A nanobody against a bacterial cold shock domain-containing protein

The starting design was a 125-residue nanobody (VHH), modelled against the strands and adjoining loops of a bacterial cold shock domain-containing protein. All structures and outcomes reflect a computed view of the interface rather than laboratory measurement.

Target: MAELKDGKIKWFDEKKGYGFIIDENDDLIFLHFSAVPTGEIKNLKSGTPVKFNSELDGEVLRAKDVTFN

Starting design: EVQLLESGGGLVQPGGSLRLSCAASGRTRTLASMGWFRQAPGKGREFVATIALAIGSTYYGDSVKGRFTISRDNSKNTAYLQMNSLRAEDTAVYYCAAIKNYYDGEVREEDVDYWGQGTQVTVSS

A model of the two together, with the target as the first chain:
């Protein structure tokens, strides 16, 4: 399986259901709650390390398959 | 770094329309928003509009709400400002702005990370 990318939760707004991951290159990755396993949304505190896949929507990166270690 | 290139300014009659473009290049994935400020002679830079690149949310200054529309094409790293029903008081240099941090609302001048060189819009009969 391809290796996931490393990043940190920059911020997440539980009311709006979205936020951003920031990776080691300071790239922003848009994070929608649907990319996070059910029950893990409460763990989306700023600074939390995550692993993730991303995909491009135009030139915007969107998170997919976020996991916590 | 990010570089911003504006185009689309010019001379237009009152009631007319113009469309500004701002193409971003370089480290564009560090950006959360793009937008526009303007500066009339003898005045400070005034917030015009911003758009959040990922979600498309838009925010407008009170003086342009209802007349101006900001949009983006993420495949081209480009923001657009459609300016309708132009008035003499819209005469200004319009500056493209790029912002690394997300703001839910109006962006302040000091929160802008990158500026374009500006494009002149003149509304005169």
């Amino acid at each position: 399986m391809a290796e996931l990318k490393d990043g940190k939760i920059k911020w997440f707004d539980e009311k709006k259901g979205y936020g951003f991951i920031i990776d080691e290159n300071d790239d922003l990755i848009f994070l929608h709650f649907s990319a996070v396993p059910t029950g893990e949304i409460k763990n989306l505190k700023s600074g939390t390390p995550v692993k993730f896949n991303s995909e491009l929507d135009g030139e915007v990166l969107r998170a997919k398959d976020v996991t916590f270690n | 770094e990010v570089q911003l290139l504006e185009s689309g300014g010019g001379l237009v009659q009152p009631g007319g329309s113009l469309r500004l473009s701002c193409a971003a290049s370089g480290r564009t994935r560090t950006l959360a928003s793009m937008g526009w400020f303007r500066q009339a002679p003898g005045k400070g830079r005034e917030f015009v509009a911003t758009i959040a690149l990922a979600i498309g949310s838009t925010y407008y200054g009170d003086s342009v709400k209802g007349r101006f529309t900001i949009s983006r094409d993420n495949s081209k790293n480009t923001a657009y400002l459609q300016m309708n029903s132009l008035r003499a008081e819209d005469t200004a240099v319009y500056y493209c702005a790029a912002i690394k941090n997300y703001y839910d609302g109006e962006v302040r001048e000091e929160d802008v990370d990158y500026w374009g060189q500006g494009t002149q819009v003149t509304v005169s009969s």

Residues are numbered sequentially along each chain, without an antibody numbering scheme. In CDR1, Arg27 and Arg29 formed salt bridges with target Asp27 and Glu59, while Thr30 rested against target Asp26. In CDR2, Ala54 and Ile55 covered target Tyr18, Phe20 and Phe30. In CDR3, Asn101, Tyr102 and Asp104 reached target Lys10, Trp11, Tyr18 and Lys16. Framework Asn74 and Asn77 met target Glu59. Each round edited the best design so far, termed the baseline.

1. The A52F/I99L variant, modelled with the target, was seemingly a stronger binder and became the baseline. In CDR2, Ala52 had made no stable contact, whereas Phe52 lay against target Tyr18, Phe20 and Phe30. Binder Ala32 also reached Phe20, although Ala54 left it and Tyr102 lost its hydrogen bond to Tyr18. CDR3 position 99 made no lasting contact with either side chain. Added aromatic packing plausibly explained the gain, but the edits were not separated.

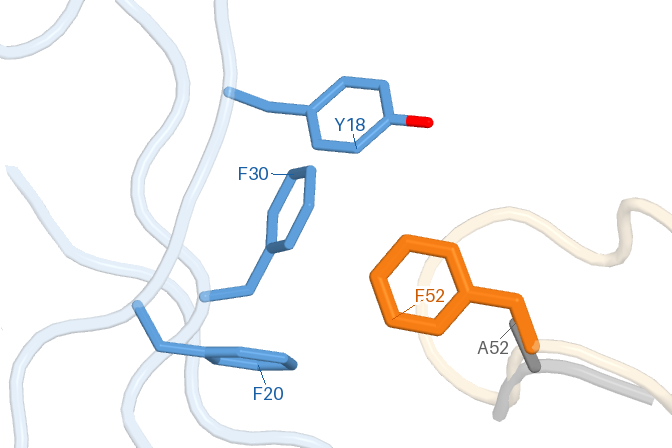
A52F beside target Tyr18, Phe20 and Phe30, with the old side chain in gray, the new in orange and target residues in blue. Only one of the repeated predictions is pictured each time, with dashes for its possible hydrogen bonds; the text follows the consensus of the predictions, so the two can differ.

2. In the A32P/L53I variant, predicted recognition of the target was far poorer. Pro32 in CDR1 added target Leu28 to its Phe20 contact, and Ile53 in CDR2 sat more firmly on target Val60. However, binder Arg29 lost target Asp27 and its Glu59 salt bridge while gaining Leu56, and binder Asn74 left Val60. The rigid proline or the β-branched isoleucine may have displaced these neighbours.

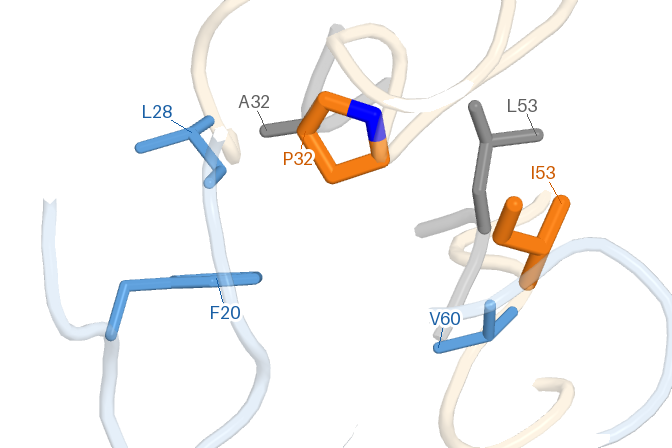
A32P/L53I with target Phe20, Leu28 and Val60.

3. Following N101D, the modelled complex showed improved binding, and the edit was retained. Asn101 in CDR3 had hydrogen-bonded to target Lys10. Asp101 formed a salt bridge there and added a hydrogen bond to target Trp11. A carboxylate of nearly the same size apparently suited both the lysine's positive charge and the indole NH.

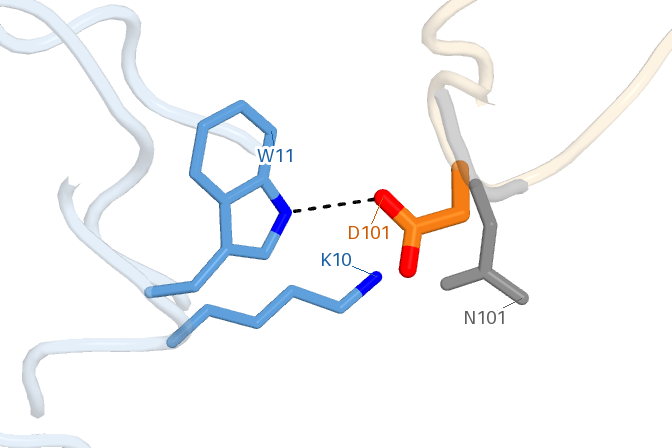
N101D with target Lys10 and Trp11.

4. For S33A/I55T/Y102E, predicted affinity rose relative to the baseline, and all three edits were carried forward. CDR1 position 33 remained without stable contact, and Thr55 in CDR2 kept isoleucine's contacts with target Tyr18 and Phe30. In CDR3, Tyr102 had lain against target Trp11 alone; Glu102 extended across Trp11, Tyr18 and Phe20 and hydrogen-bonded to Tyr18. Binder Ala32 and Phe52 drew back from Phe20, and Phe52 also loosened from Tyr18. Glutamate's methylenes and polar tip may have suited this aromatic patch, although no edit was isolated.

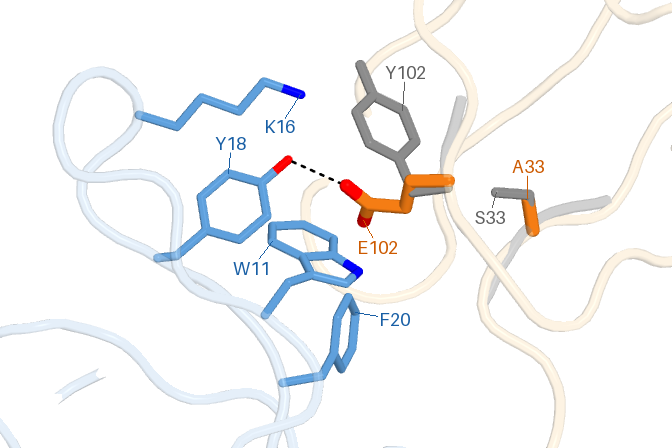
Y102E and S33A with target Trp11, Lys16, Tyr18 and Phe20.

5. R27Q/R29F greatly worsened predicted binding, leaving no reliably placed complex. In the baseline CDR1, Arg27 had bonded to target Asp27 and the Asn25 backbone, while Arg29 had lain along Asp27 and Leu61 and paired with Glu59. Removing both positive charges from this acidic region was a likely cause.

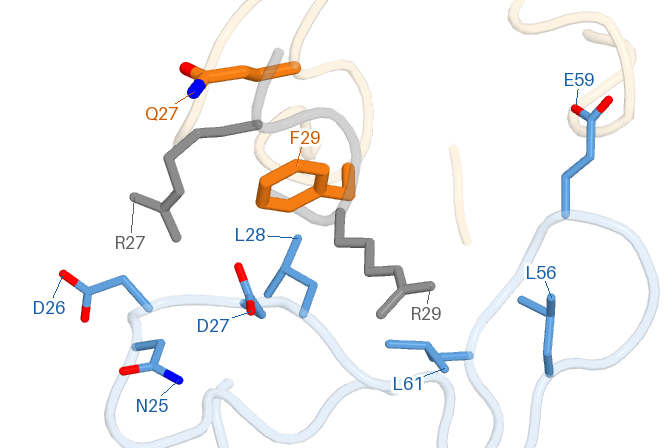
R27Q/R29F with target Asn25, Asp26, Asp27, Leu28, Leu56, Glu59 and Leu61.

6. The K100F/E102D variant appeared in the model to be a much weaker binder. In CDR3, Phe100 preserved lysine's backbone hydrogen bond to target Lys10. Asp102 kept Trp11 and the Tyr18 hydrogen bond and gained a salt bridge with target Lys16, but no longer lay across Tyr18 and Phe20. Binder Ala32 and Phe52 returned to the aromatic patch, while Thr30 left target Asp26. Aspartate may have been too short, though Phe100 could also have contributed.

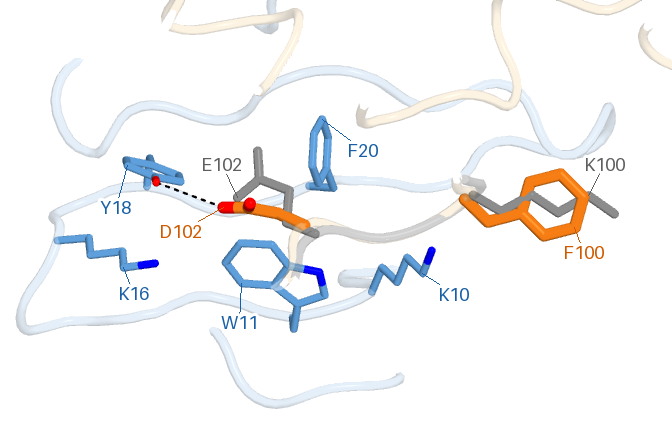
K100F/E102D with target Lys10, Trp11, Lys16, Tyr18 and Phe20.

7. In the A32G/L53Y variant, computed recognition was much poorer, and the binder's position was uncertain. Ala32 in CDR1 had only grazed target Phe20 and Leu28, and Leu53 in CDR2 had only brushed Val60. Such light contacts did not explain the loss; glycine's flexibility or tyrosine's bulk may have disturbed the loops.

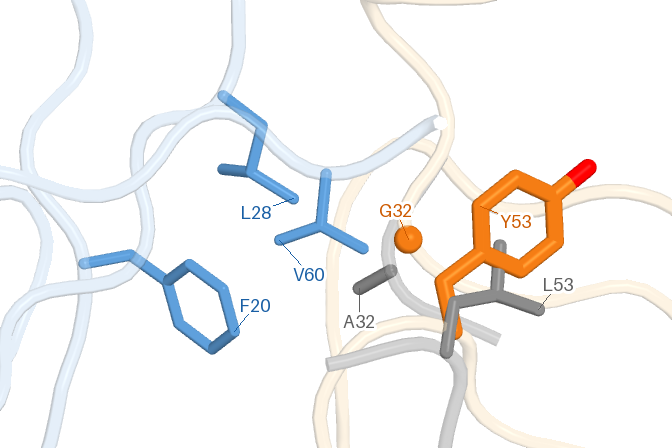
A32G/L53Y with target Phe20, Leu28 and Val60.

8. Following R29Q/L53D, predicted binding was severely impaired, with no dependable binding geometry. Glutamine in CDR1 could not reproduce arginine's salt bridge with target Glu59. Aspartate in CDR2 put a charge where leucine had been near hydrophobic target Val60. Either change could have been responsible.

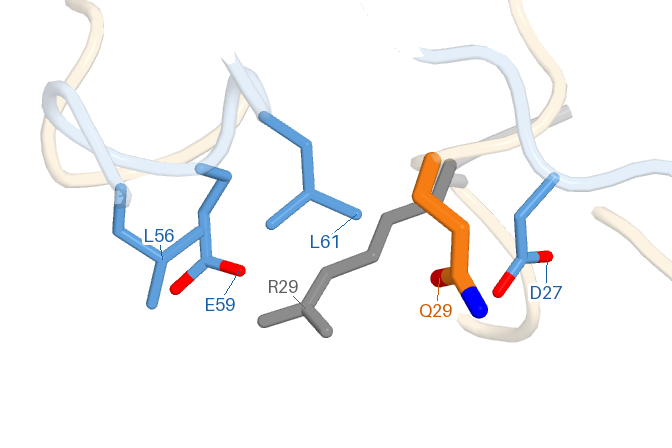
R29Q laid onto the baseline pose, with target Asp27, Leu56, Glu59 and Leu61.

9. For L31N, predicted affinity fell sharply. Both side chains at this CDR1 position only skimmed target Leu28, but contacts shifted elsewhere. Binder Lys100 lost its backbone bond to target Lys10, and Glu102 left Trp11 and Phe20. New contacts from binder Arg29, Ala32 and Phe52 evidently did not compensate. The nonpolar leucine may have supported the arrangement of the loops.

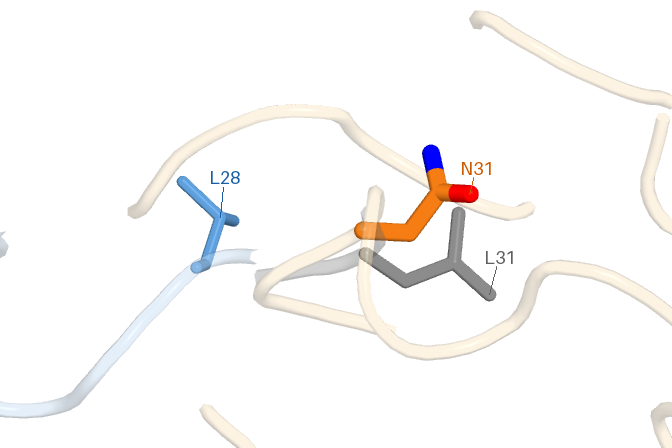
L31N with target Leu28.

10. D101F worsened predicted binding. The ring in CDR3 rested against target Lys10 but could form neither aspartate's salt bridge with it nor the hydrogen bond to Trp11. Together with round 3, this suggested that the site favored charge pairing over nonpolar bulk.

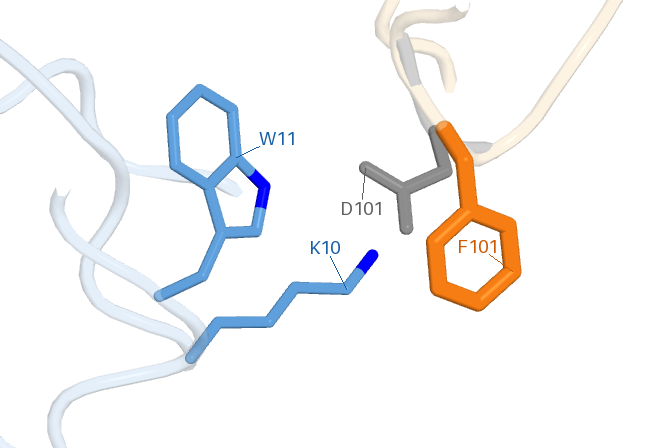
D101F with target Lys10 and Trp11.

11. The modelled T30P/L31F/E102V variant was seemingly a far weaker binder. In CDR1, Pro30 weakened threonine's contact with target Asp26, and Phe31, like leucine, scarcely reached Leu28. In CDR3, Val102 retained only a faint contact with target Trp11 and lacked the Tyr18 hydrogen bond. Binder Ala32 and Phe52 moved onto the aromatic patch as Thr55 left Tyr18. The result again fitted a need for reach at position 102, although the CDR1 edits may have shared the cost.

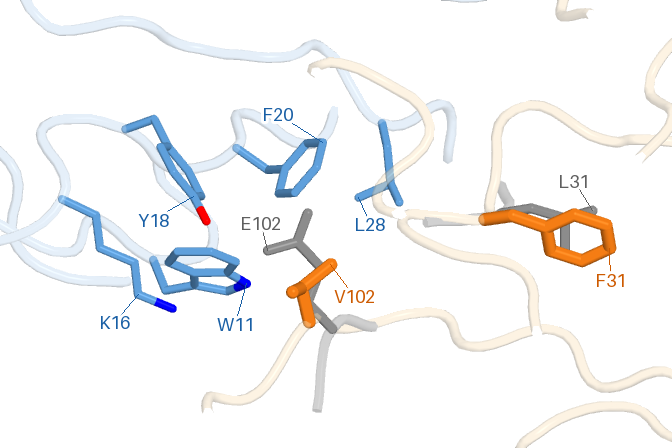
E102V and L31F with target Trp11, Lys16, Tyr18, Phe20 and Leu28.

12. In the F52G variant, predicted recognition was poorer. Phe52 in CDR2 had by then only marginal contact with target Lys16 and Tyr18, and glycine had no stable contact. Binder Glu102 nevertheless lost target Trp11 and Phe20, suggesting that the ring had helped position CDR3.

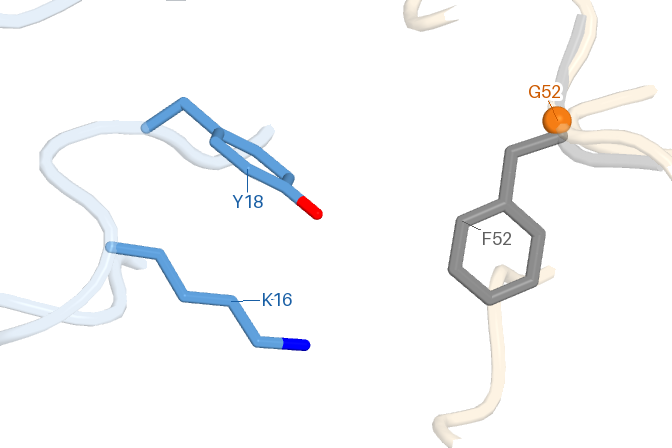
F52G with target Lys16 and Tyr18.

13. Following L31M, the modelled complex showed essentially unchanged binding, and the baseline was kept. Methionine in CDR1 grazed target Leu28 as leucine had. The contrast with asparagine suggested that a nonpolar side chain of about this size was sufficient.

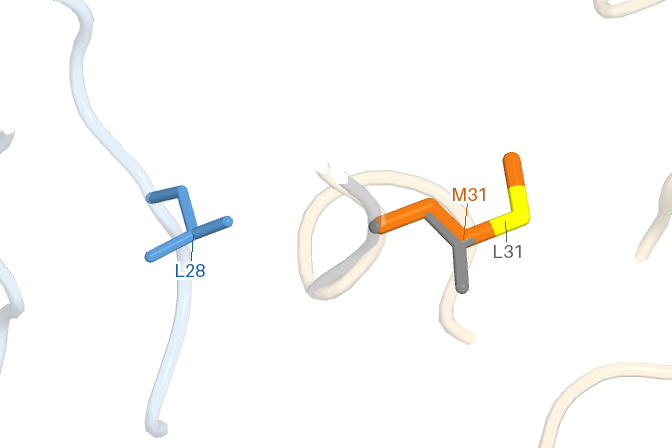
L31M with target Leu28.

14. For R27Y/D104N, predicted affinity dropped steeply. Tyr27 in CDR1 contacted and hydrogen-bonded to target Asp27, but lacked arginine's salt bridge and its bond to the Asn25 backbone. Asn104 in CDR3 reduced the salt bridge with target Lys16 to a hydrogen bond. Binder Arg29 also lost its pairing with Glu59. Neutral hydrogen bonds appeared to be poor substitutes for these charge pairs.

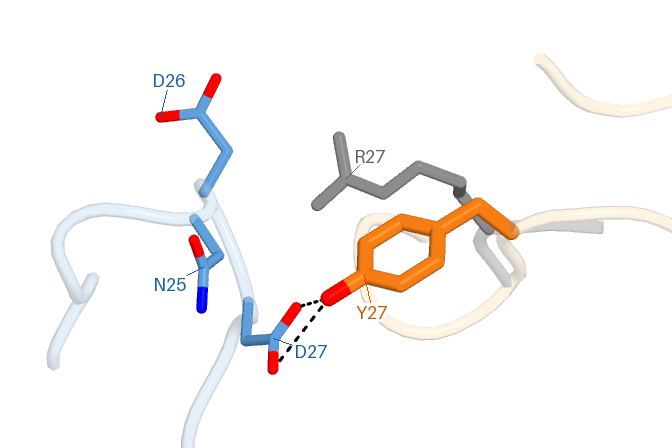
R27Y with target Asn25, Asp26 and Asp27.

15. R29D/K100R greatly weakened computed binding, and no convincing pose emerged. Aspartate reversed the CDR1 charge that had faced target Asp27 and Glu59, so repulsion was plausible. The CDR3 edit conserved charge at a position that had bonded to target Lys10 through the backbone, making it the less likely cause, though it was not tested alone.

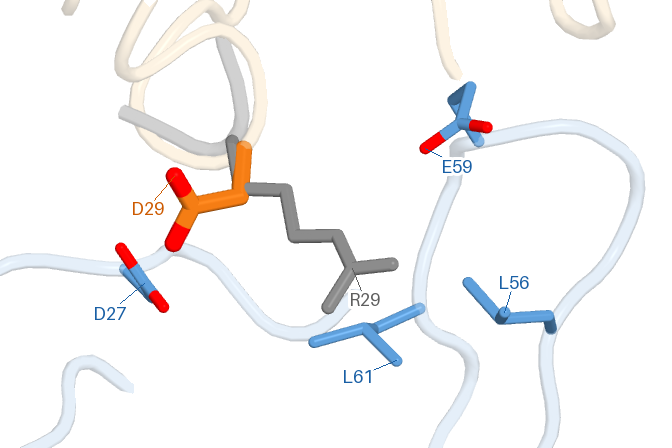
R29D laid onto the baseline pose, with target Asp27, Leu56, Glu59 and Leu61.

16. The A32L/A54W variant was predicted to be a much weaker binder and could not be placed with confidence. Ala32 in CDR1 had lain near target Phe20 and Leu28. Ala54 in CDR2 had fitted against Phe20 and Phe30, its backbone bonded to target Arg62. One or both larger side chains probably crowded the interface.

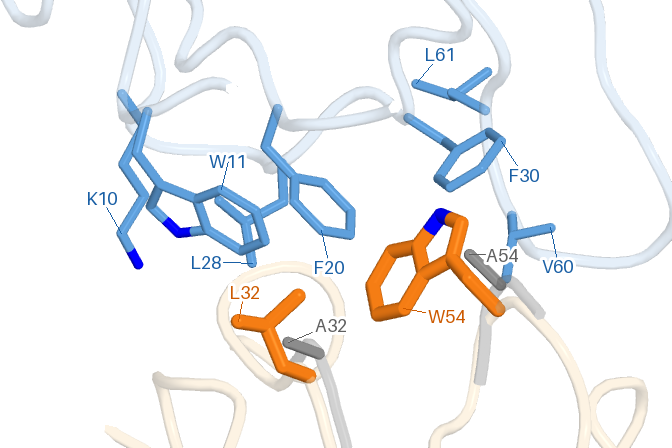
A32L/A54W with target Lys10, Trp11, Phe20, Leu28, Phe30, Val60 and Leu61.

The best design was the round 4 variant, carrying S33A/A52F/I55T/I99L/N101D/Y102E. Its interface was modelled with confidence, and its predicted binding was far better than that of the starting design.

Final design: EVQLLESGGGLVQPGGSLRLSCAASGRTRTLAAMGWFRQAPGKGREFVATIFLATGSTYYGDSVKGRFTISRDNSKNTAYLQMNSLRAEDTAVYYCAALKDEYDGEVREEDVDYWGQGTQVTVSS

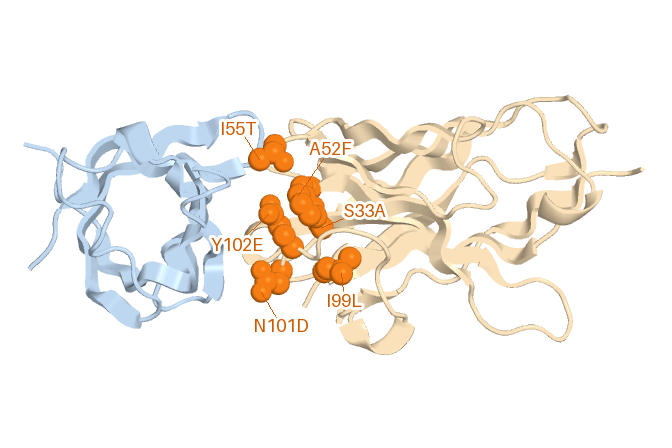
The final complex, with the target in pale blue, the binder in pale orange and side chains differing from the start as orange spheres.

Overall, the predictions favored complementary charges on either side of a closely fitted aromatic patch. Binder Arg27 and Arg29 served target Asp27 and Glu59, while binder Asp101 and Asp104 served target Lys10 and Lys16. Between them, the favored design placed Glu102 across target Trp11, Tyr18 and Phe20, with small Ala54 and Thr55 against Phe30 and its neighbours. Backbone bonds from binder Arg29, Ala54, Asn74 and Lys100 completed the interface. Phenylalanine at binder position 52 and leucine or methionine at 31 were favored despite little direct contact.

The predictions disfavored phenylalanine at 101, asparagine at 31 and glycine at 52. On the less certain evidence of combined edits, they also argued against neutralizing or reversing the paired charges, shortening Glu102, enlarging Ala54, or replacing Ala32 or Leu53.